Designing a minibinder against an AlpA family transcriptional regulator

How does a small helical protein cover a surface where bulky tryptophans lie beside positively charged arginines? Rings favor burial, while charges need water or a polar partner. This site on an AlpA family transcriptional regulator from Phenylobacterium sp. presents both.

The target sequence, possibly one domain of the protein: MTQQTKKKLIAWKAVRPMVGDLGRTTWWRLVRDGKAPQPVQLTPGRIAWVESEILDWIDRRQPTYAKAAAHVLPETPERIIRR

The 94-residue starting binder: SEEEERLLAEAAEYFRENEEYYLGEYSEEELEEMIKDMDPDAVEWLLLVIIDSKDLVEARRLLALYFRWLVRKGVKSASIRRLMAMAFKSAFLQ

Folding the sequences together gives this model.
Amino acid sequence: MTQQTKKKLIAWKAVRPMVGDLGRTTWWRLVRDGKAPQPVQLTPGRIAWVESEILDWIDRRQPTYAKAAAHVLPETPERIIRR
Amino acid sequence: SEEEERLLAEAAEYFRENEEYYLGEYSEEELEEMIKDMDPDAVEWLLLVIIDSKDLVEARRLLALYFRWLVRKGVKSASIRRLMAMAFKSAFLQ
Repeated sequence: MTQQTKKKLIAWKAVRPMVGDLGRTTWWRLVRDGKAPQPVQLTPGRIAWVESEILDWIDRRQPTYAKAAAHVLPETPERIIRR
Repeated sequence: SEEEERLLAEAAEYFRENEEYYLGEYSEEELEEMIKDMDPDAVEWLLLVIIDSKDLVEARRLLALYFRWLVRKGVKSASIRRLMAMAFKSAFLQ
């Protein structure tokens, strides 16, 4: 039985479109504050991120809807019969 | 700042005299290839790592390499130059 486990290493240029085109300075601040995944060193002059860690970080983002909006979000507005 | 430029000048003098001790395991061909591979954004982030590092042997070797890169490529980034000065102070001076 053959099972492939892939870890994909991606550079900042590939990360940026995945994270909403954040500015480099903003992303770095998140990384420094422990609020985004830390990169791994590839060579003395190269770093990259593990793609799955970026995807996990994306999954942990919180919706921006307000607490008031969270009270009532119509899932099927106007499904009730109206004339 | 004036202090950061003085530190950078001190570091340049130190590595001009001591580069072989830190980089002697590499051939000149290997060093040139490593310098050619340097991404300024990556070096900037790795310098922050060096400033906080407990592994002074690796930190000092990396800083020697980054100083060679800085000189050979004529790196002018104020942020990189400041971080180089801070890293040199952290790794070599108390």

All structures here are predictions, and every change in binding is a model's assessment of them rather than a measurement. Each step mutates the working design, meaning the best binder so far.

Step 1 puts asparagine in place of Met38, a loop residue resting on target Pro44 and Gly45, and tryptophan in place of Glu44, which forms a salt bridge from helix 3 to target Arg24. The pair is predicted to weaken binding greatly. No reliable bound arrangement emerges, so neither mutation can be singled out, and both are dropped.

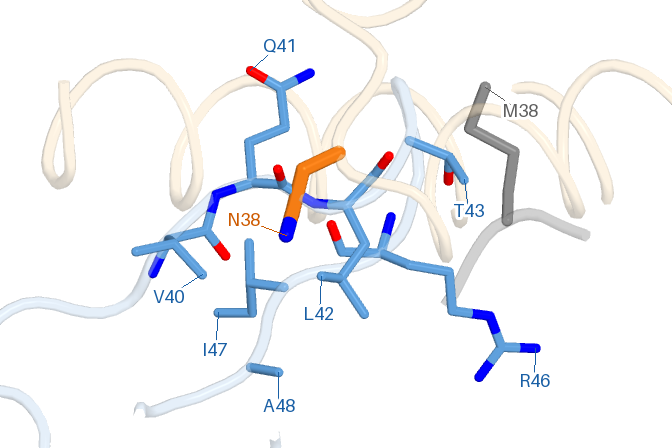
Asparagine in place of Met38, overlaid on the earlier pose near target Thr43 and Arg46, with the old side chain gray, the new one orange and target residues blue. Throughout, dashed lines are the polar contacts of just the one model drawn; only those that persist from model to model count as bonds in the text.

Step 2 introduces asparagine in place of Met34 in helix 2, with phenylalanine in place of Asp41 and asparagine in place of Leu46 in helix 3. Met34 grazes target Pro44, Asp41 pairs with target Arg24, and Leu46 lies against target Gln41 and Ile47. The variant is predicted to bind more tightly and becomes the working design. Asn34 settles on target Pro44, Asn46 hydrogen-bonds to target Gln41, and Phe41 meets target Trp12, Arg24, Ile47 and Trp49. A ring plausibly suits this largely nonpolar patch, though the step cannot apportion credit.

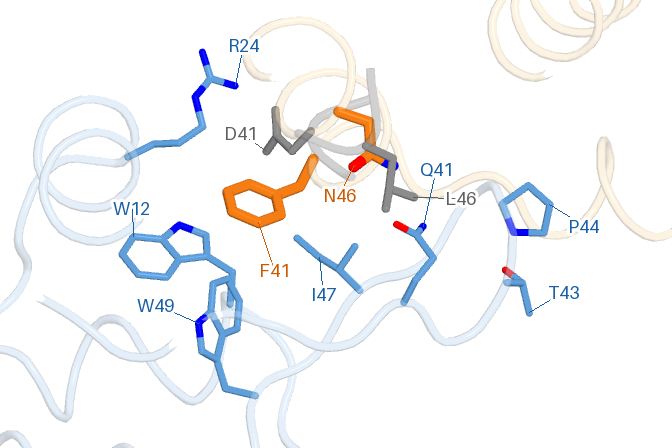
Phenylalanine in place of Asp41 and asparagine in place of Leu46, with target Trp12, Arg24, Gln41, Ile47 and Trp49.

Step 3 tries isoleucine in place of Leu48, which leans from helix 3 onto target Trp28. Predicted binding is far weaker. Ile48 still reaches that ring, but binder Trp45 leaves target Trp27 and Trp49 and picks up Arg32. Branching next to the backbone may change how the helix sits.

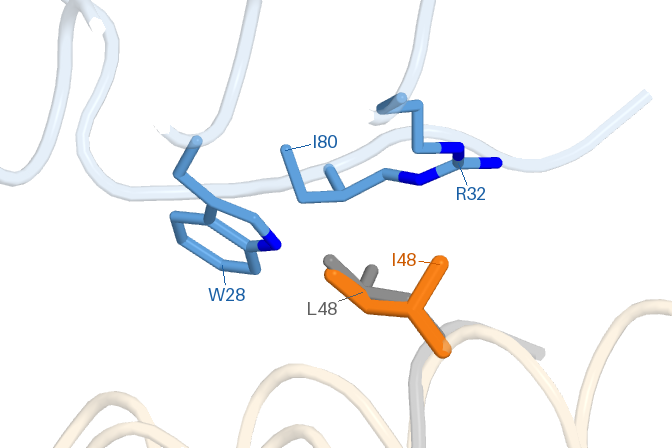
Isoleucine in place of Leu48 near target Trp28 and Arg32, with the old binder overlaid on the new pose.

Step 4 sets asparagine in place of Val49, a helix 3 residue that just brushes target Trp28. This is predicted to weaken binding. Asn49 only skims target Arg32, and binder Trp45 again loses target Trp27 and Trp49, suggesting that a polar group here disturbs nearby packing.

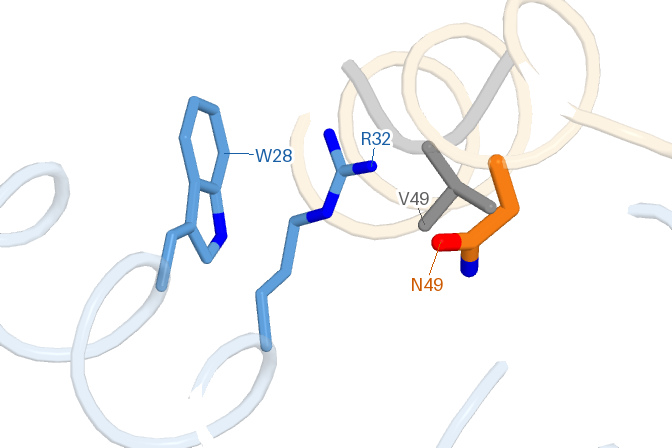
Asparagine in place of Val49, beside target Trp28 and Arg32.

Step 5 combines glutamine in place of Phe41, glutamine in place of Asn46 and asparagine in place of Asp52, all in helix 3. On the target, the old residues contact the Trp12 patch, Gln41 and Trp28, respectively. The result is predicted to bind much more weakly. The model cannot place it with certainty, so loss of the ring is only one possible cause.

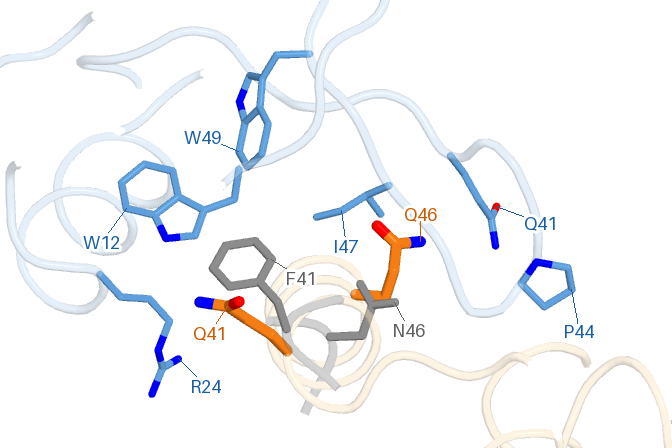
Glutamines in place of Phe41 and Asn46, with target Trp12, Gln41 and Trp49.

Step 6 uses threonine in place of Leu48, the partner of target Trp28. A large loss of binding is predicted. Thr48 makes no lasting contact, and binder Trp45 parts from target Trp27 and Trp49. Threonine is probably too short and polar, and it branches as isoleucine does.

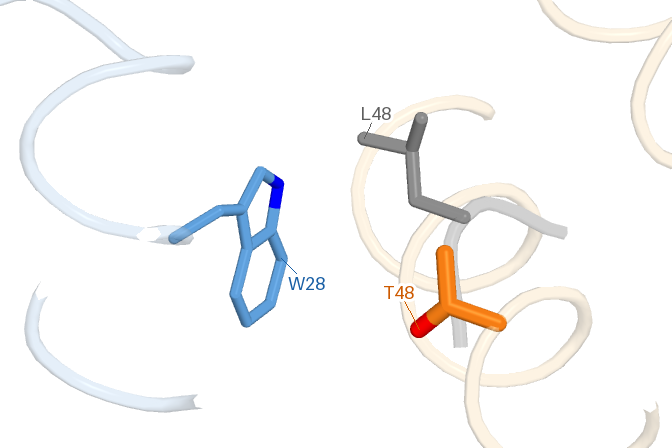
Threonine in place of Leu48, with target Trp28.

Step 7 puts methionine in place of Lys73, a helix 4 residue with no persistent hold on the target. The mutation is predicted to strengthen binding and is carried forward. Met73 makes no stable contact either, so the contacts leave the gain unexplained.

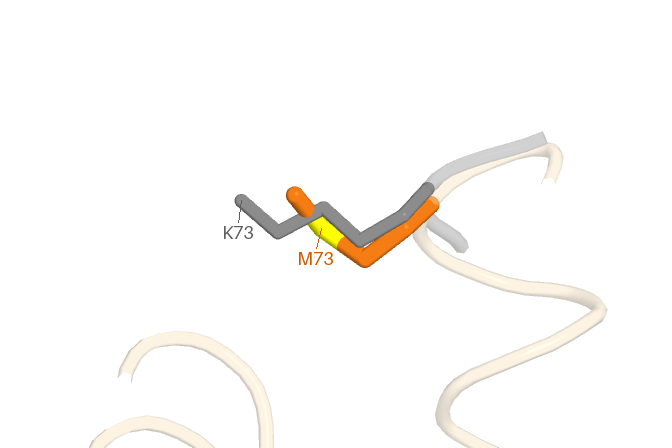
Methionine in place of Lys73, with no target residue near enough to draw.

Step 8 brings glycine in place of Ala42 and tyrosine in place of Leu48 in helix 3, plus isoleucine in place of Leu62 in helix 4. Ala42 sits against target Arg46 and Ile47, Leu48 against target Trp28, and Leu62 against target Pro44. Together they are predicted to weaken binding sharply. Tyr48 keeps its partner, but Gly42 hardly reaches the target and Ile62 disengages. A new hydrogen bond from binder Asn46 to the backbone of target Pro44 apparently cannot compensate, and glycine may also loosen the helix.

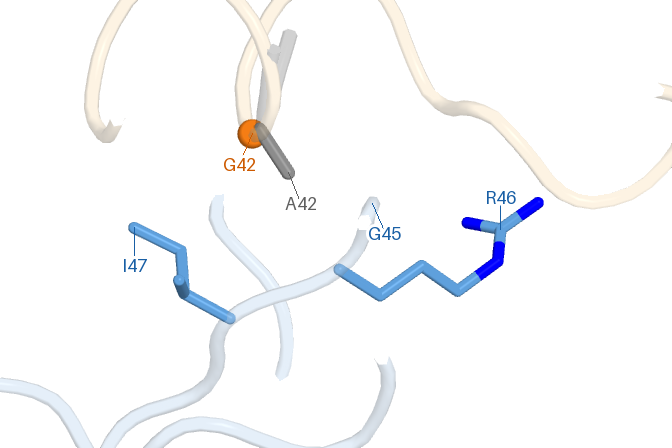
Glycine in place of Ala42, by target Gly45, Arg46 and Ile47.

Step 9 has aspartate in place of Asn34, which rests on target Pro44, and glutamine in place of Asp52, which touches target Trp28 and forms a salt bridge with target Arg32. This binder is predicted to bind more weakly. Both positions keep their packing, but the salt bridge disappears. That loss is a likely contributor, although the added charge at binder position 34 could also matter.

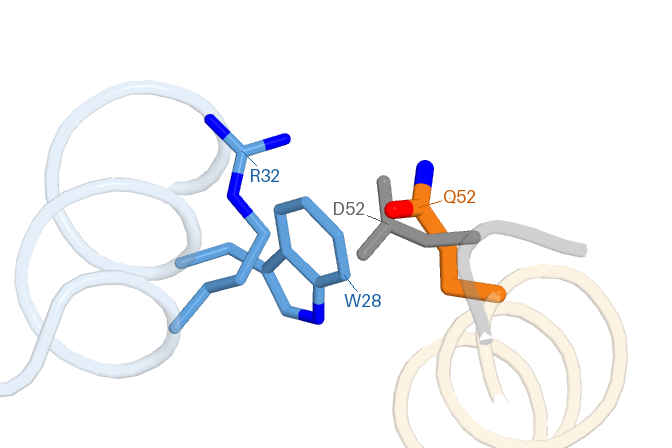
Glutamine in place of Asp52, near target Trp28 and Arg32.

Step 10 restores aspartate in place of Phe41, whose ring contacts target Trp12, Arg24, Ile47 and Trp49. The reversal is predicted to weaken binding. Asp41 trades that packing for a salt bridge to target Lys13. As the only mutation, it shows that the model prefers phenylalanine here, presumably for the nonpolar surface it buries.

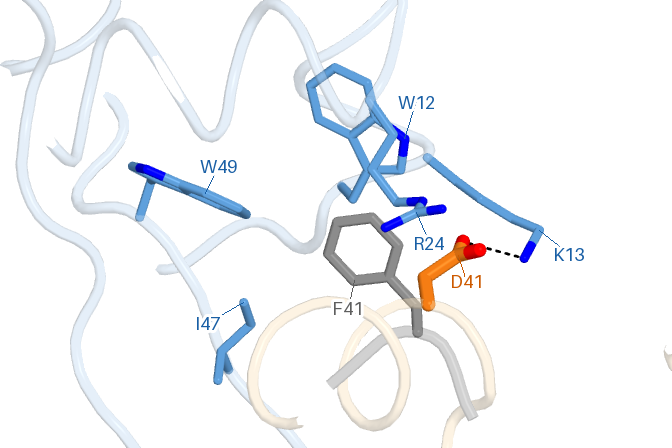
Aspartate in place of Phe41, among target Trp12, Lys13, Arg24, Ile47 and Trp49.

Step 11 pairs aspartate in place of Phe41, on the same patch, with lysine in place of Glu58, a loop residue lacking any regular target contact. Weaker binding is again predicted. Asp41 now bridges to target Lys13 and Arg24 and touches target Trp12, while Lys58 stays unengaged. Even this charge pairing seems a poor substitute for the ring.

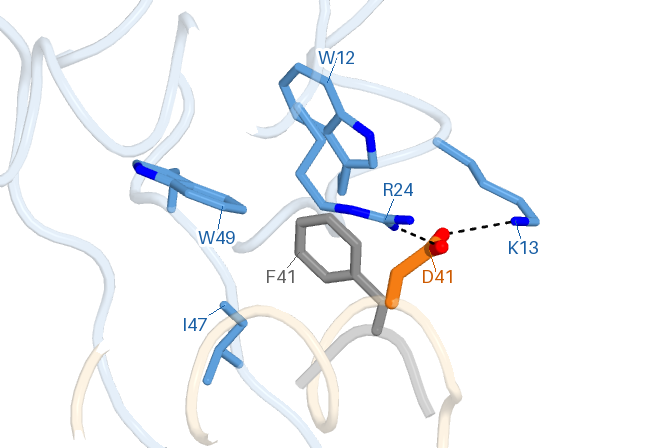
Aspartate in place of Phe41, with target Trp12, Lys13 and Arg24.

Step 12 tests tyrosine in place of Phe41, isoleucine in place of Leu48 and isoleucine in place of Tyr66. Phe41 and Leu48 cover the target's Trp12 patch and Trp28, while Tyr66 hydrogen-bonds from helix 4 to the backbone of target Pro44. The combination is predicted to bind far more weakly, and no dependable complex is found. Ile48 is already costly alone, so little can be concluded about Tyr41.

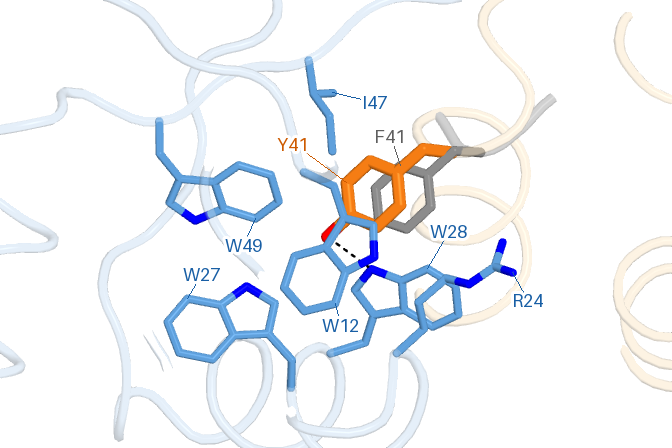
Tyrosine in place of Phe41, near target Trp12, Arg24, Ile47 and Trp49.

Step 13 joins aspartate in place of Phe41 with lysine in place of Leu62 and valine in place of Gly74. Phe41 occupies its usual patch, Leu62 meets target Pro44, and Gly74, in a loop, has no settled target contact. These mutations are predicted to weaken binding. Asp41 pairs with target Lys13 and Arg24, Lys62 merely grazes target Gln41, and Val74 finds no partner. Losing the ring may be explanation enough.

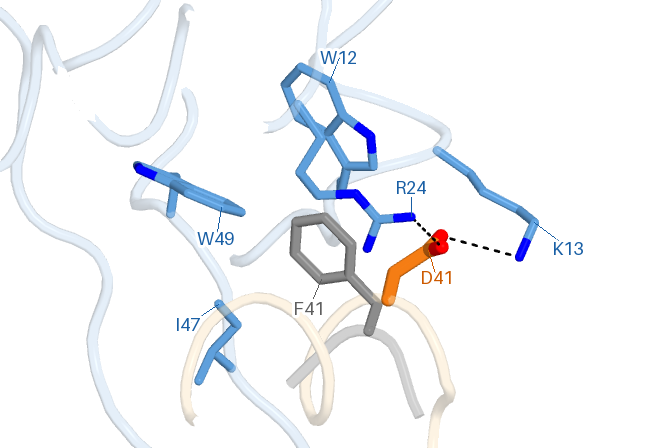
Aspartate in place of Phe41, beside target Lys13, Arg24 and Trp49.

Step 14 puts tyrosine in place of Asn34, glutamate in place of Asp39 and histidine in place of Trp45. Asn34 touches target Pro44, and the loop residue Asp39 lies on target Arg46 and shares a backbone hydrogen bond with target Gly45. Trp45, in helix 3, nestles among target Trp27, Trp28, Val31, Pro39, Ile47 and Trp49. Predicted binding falls steeply. Tyr34 keeps its contact and Glu39 only the backbone bond, while His45 retains just target Trp28, Pro39 and Ile47. The smaller, more polar ring probably underfills the pocket, though its effect is not isolated.

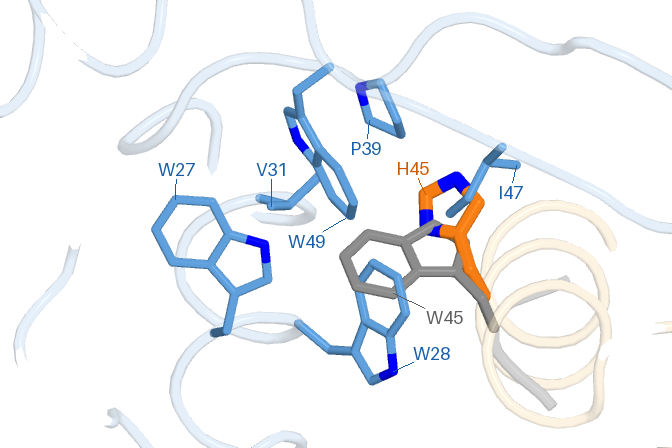
Histidine in place of Trp45, among target Trp27, Trp28, Val31, Pro39, Ile47 and Trp49.

Step 15 tries leucine in place of Ile35, a helix 2 residue without sustained target contact, and phenylalanine in place of Glu44, the salt-bridge partner of target Arg24. The variant is predicted to bind more tightly, and both mutations enter the working design. Leu35 remains unengaged, while Phe44 lies against target Arg24 and Thr25. Aromatic rings can pack favorably on arginine, which may explain the gain, but Leu35 could contribute indirectly.

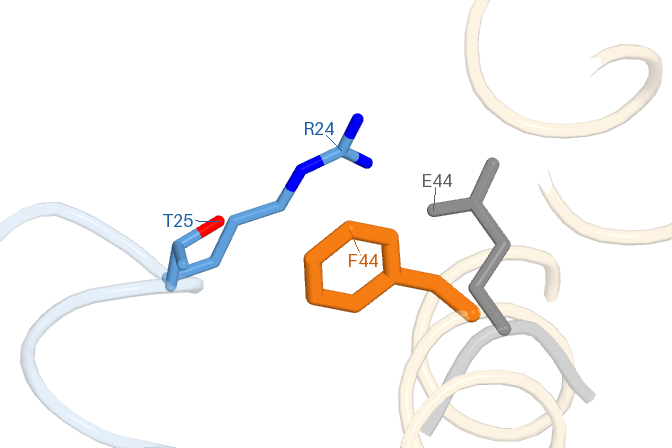
Phenylalanine in place of Glu44, with target Arg24 and Thr25.

Step 16 repeats isoleucine in place of Leu48, which still rests on target Trp28. In this background too, it is predicted to weaken binding severely. Ile48 holds its contact, but binder Asn34, Phe44 and Asp52 lose their packing on target Pro44, Thr25 and Trp28, respectively. Side-chain shape here again appears to affect the wider interface.

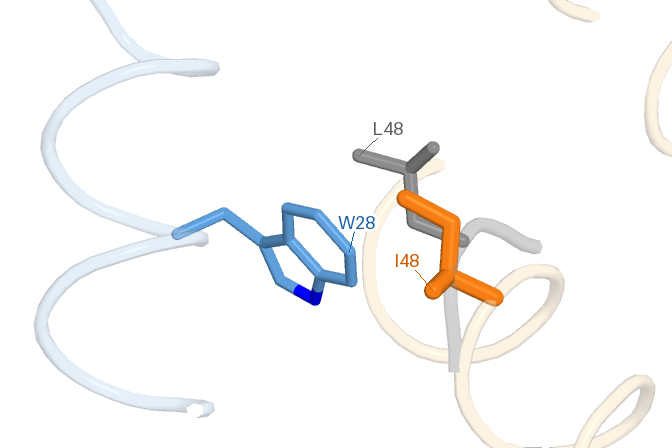
Isoleucine in place of Leu48, next to target Trp28.

Step 17 introduces leucine in place of Asn34, leucine in place of Phe41 and phenylalanine in place of Leu65 in helix 4. Asn34 and Leu65 both touch target Pro44, and Phe41 covers the target's Trp12 patch. Much weaker binding is predicted. With no trustworthy bound structure, contacts cannot reveal the cause.

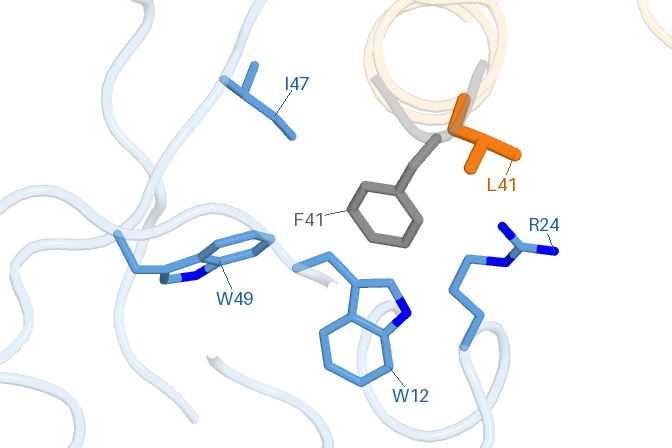
Leucine in place of Phe41, with target Trp12, Arg24, Ile47 and Trp49.

The best design overall comes from step 15 and carries Asn34, Leu35, Phe41, Phe44, Asn46 and Met73. It is predicted to bind far more tightly than the starting binder, through an interface modelled with confidence.

Its sequence: SEEEERLLAEAAEYFRENEEYYLGEYSEEELEENLKDMDPFAVFWNLLVIIDSKDLVEARRLLALYFRWLVRMGVKSASIRRLMAMAFKSAFLQ

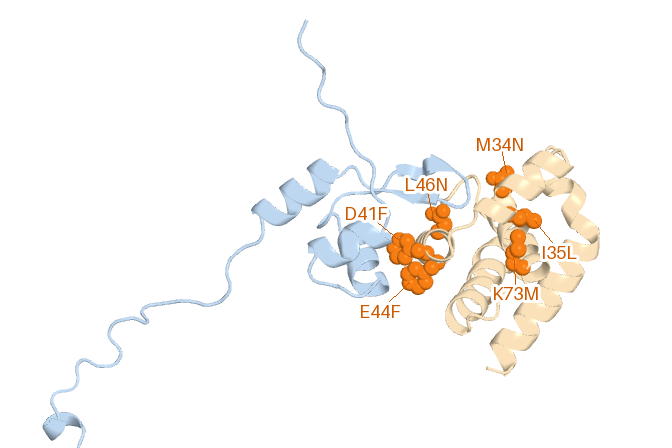
The whole final complex, with the target pale blue, the binder pale orange and side chains that differ from the start as orange spheres.

The predictions favor a binder whose helix 3 presents a broad aromatic and nonpolar face. That means tryptophan at 45 for the pocket around target Trp27 and Trp28, phenylalanine at 41 for the patch around target Trp12, and leucine at 48 against target Trp28. Phenylalanine at 44, on target Arg24, and alanine at 42 are also favored, though tested only alongside other mutations.

Around this core, the best model surrounds target Pro44 with binder Asn34, Met38, Leu62 and Leu65. Binder Asp37 and Asp52 pair with target Arg46 and Arg32. Hydrogen bonds link binder Asn46 and Ser79 to target Gln41 and Arg24, and binder Asp39 and Tyr66 to the target backbone at Gly45 and Pro44.

The clearest things to avoid in the binder, according to the predictions, are isoleucine or threonine at 48, aspartate at 41 and asparagine at 49. Shrinking Trp45 or neutralizing Asp52 also looks unfavorable, with less certainty. Despite the target's positive charges, a salt bridge is not always its preferred contact in the model, particularly where a ring can cover the neighboring nonpolar surface.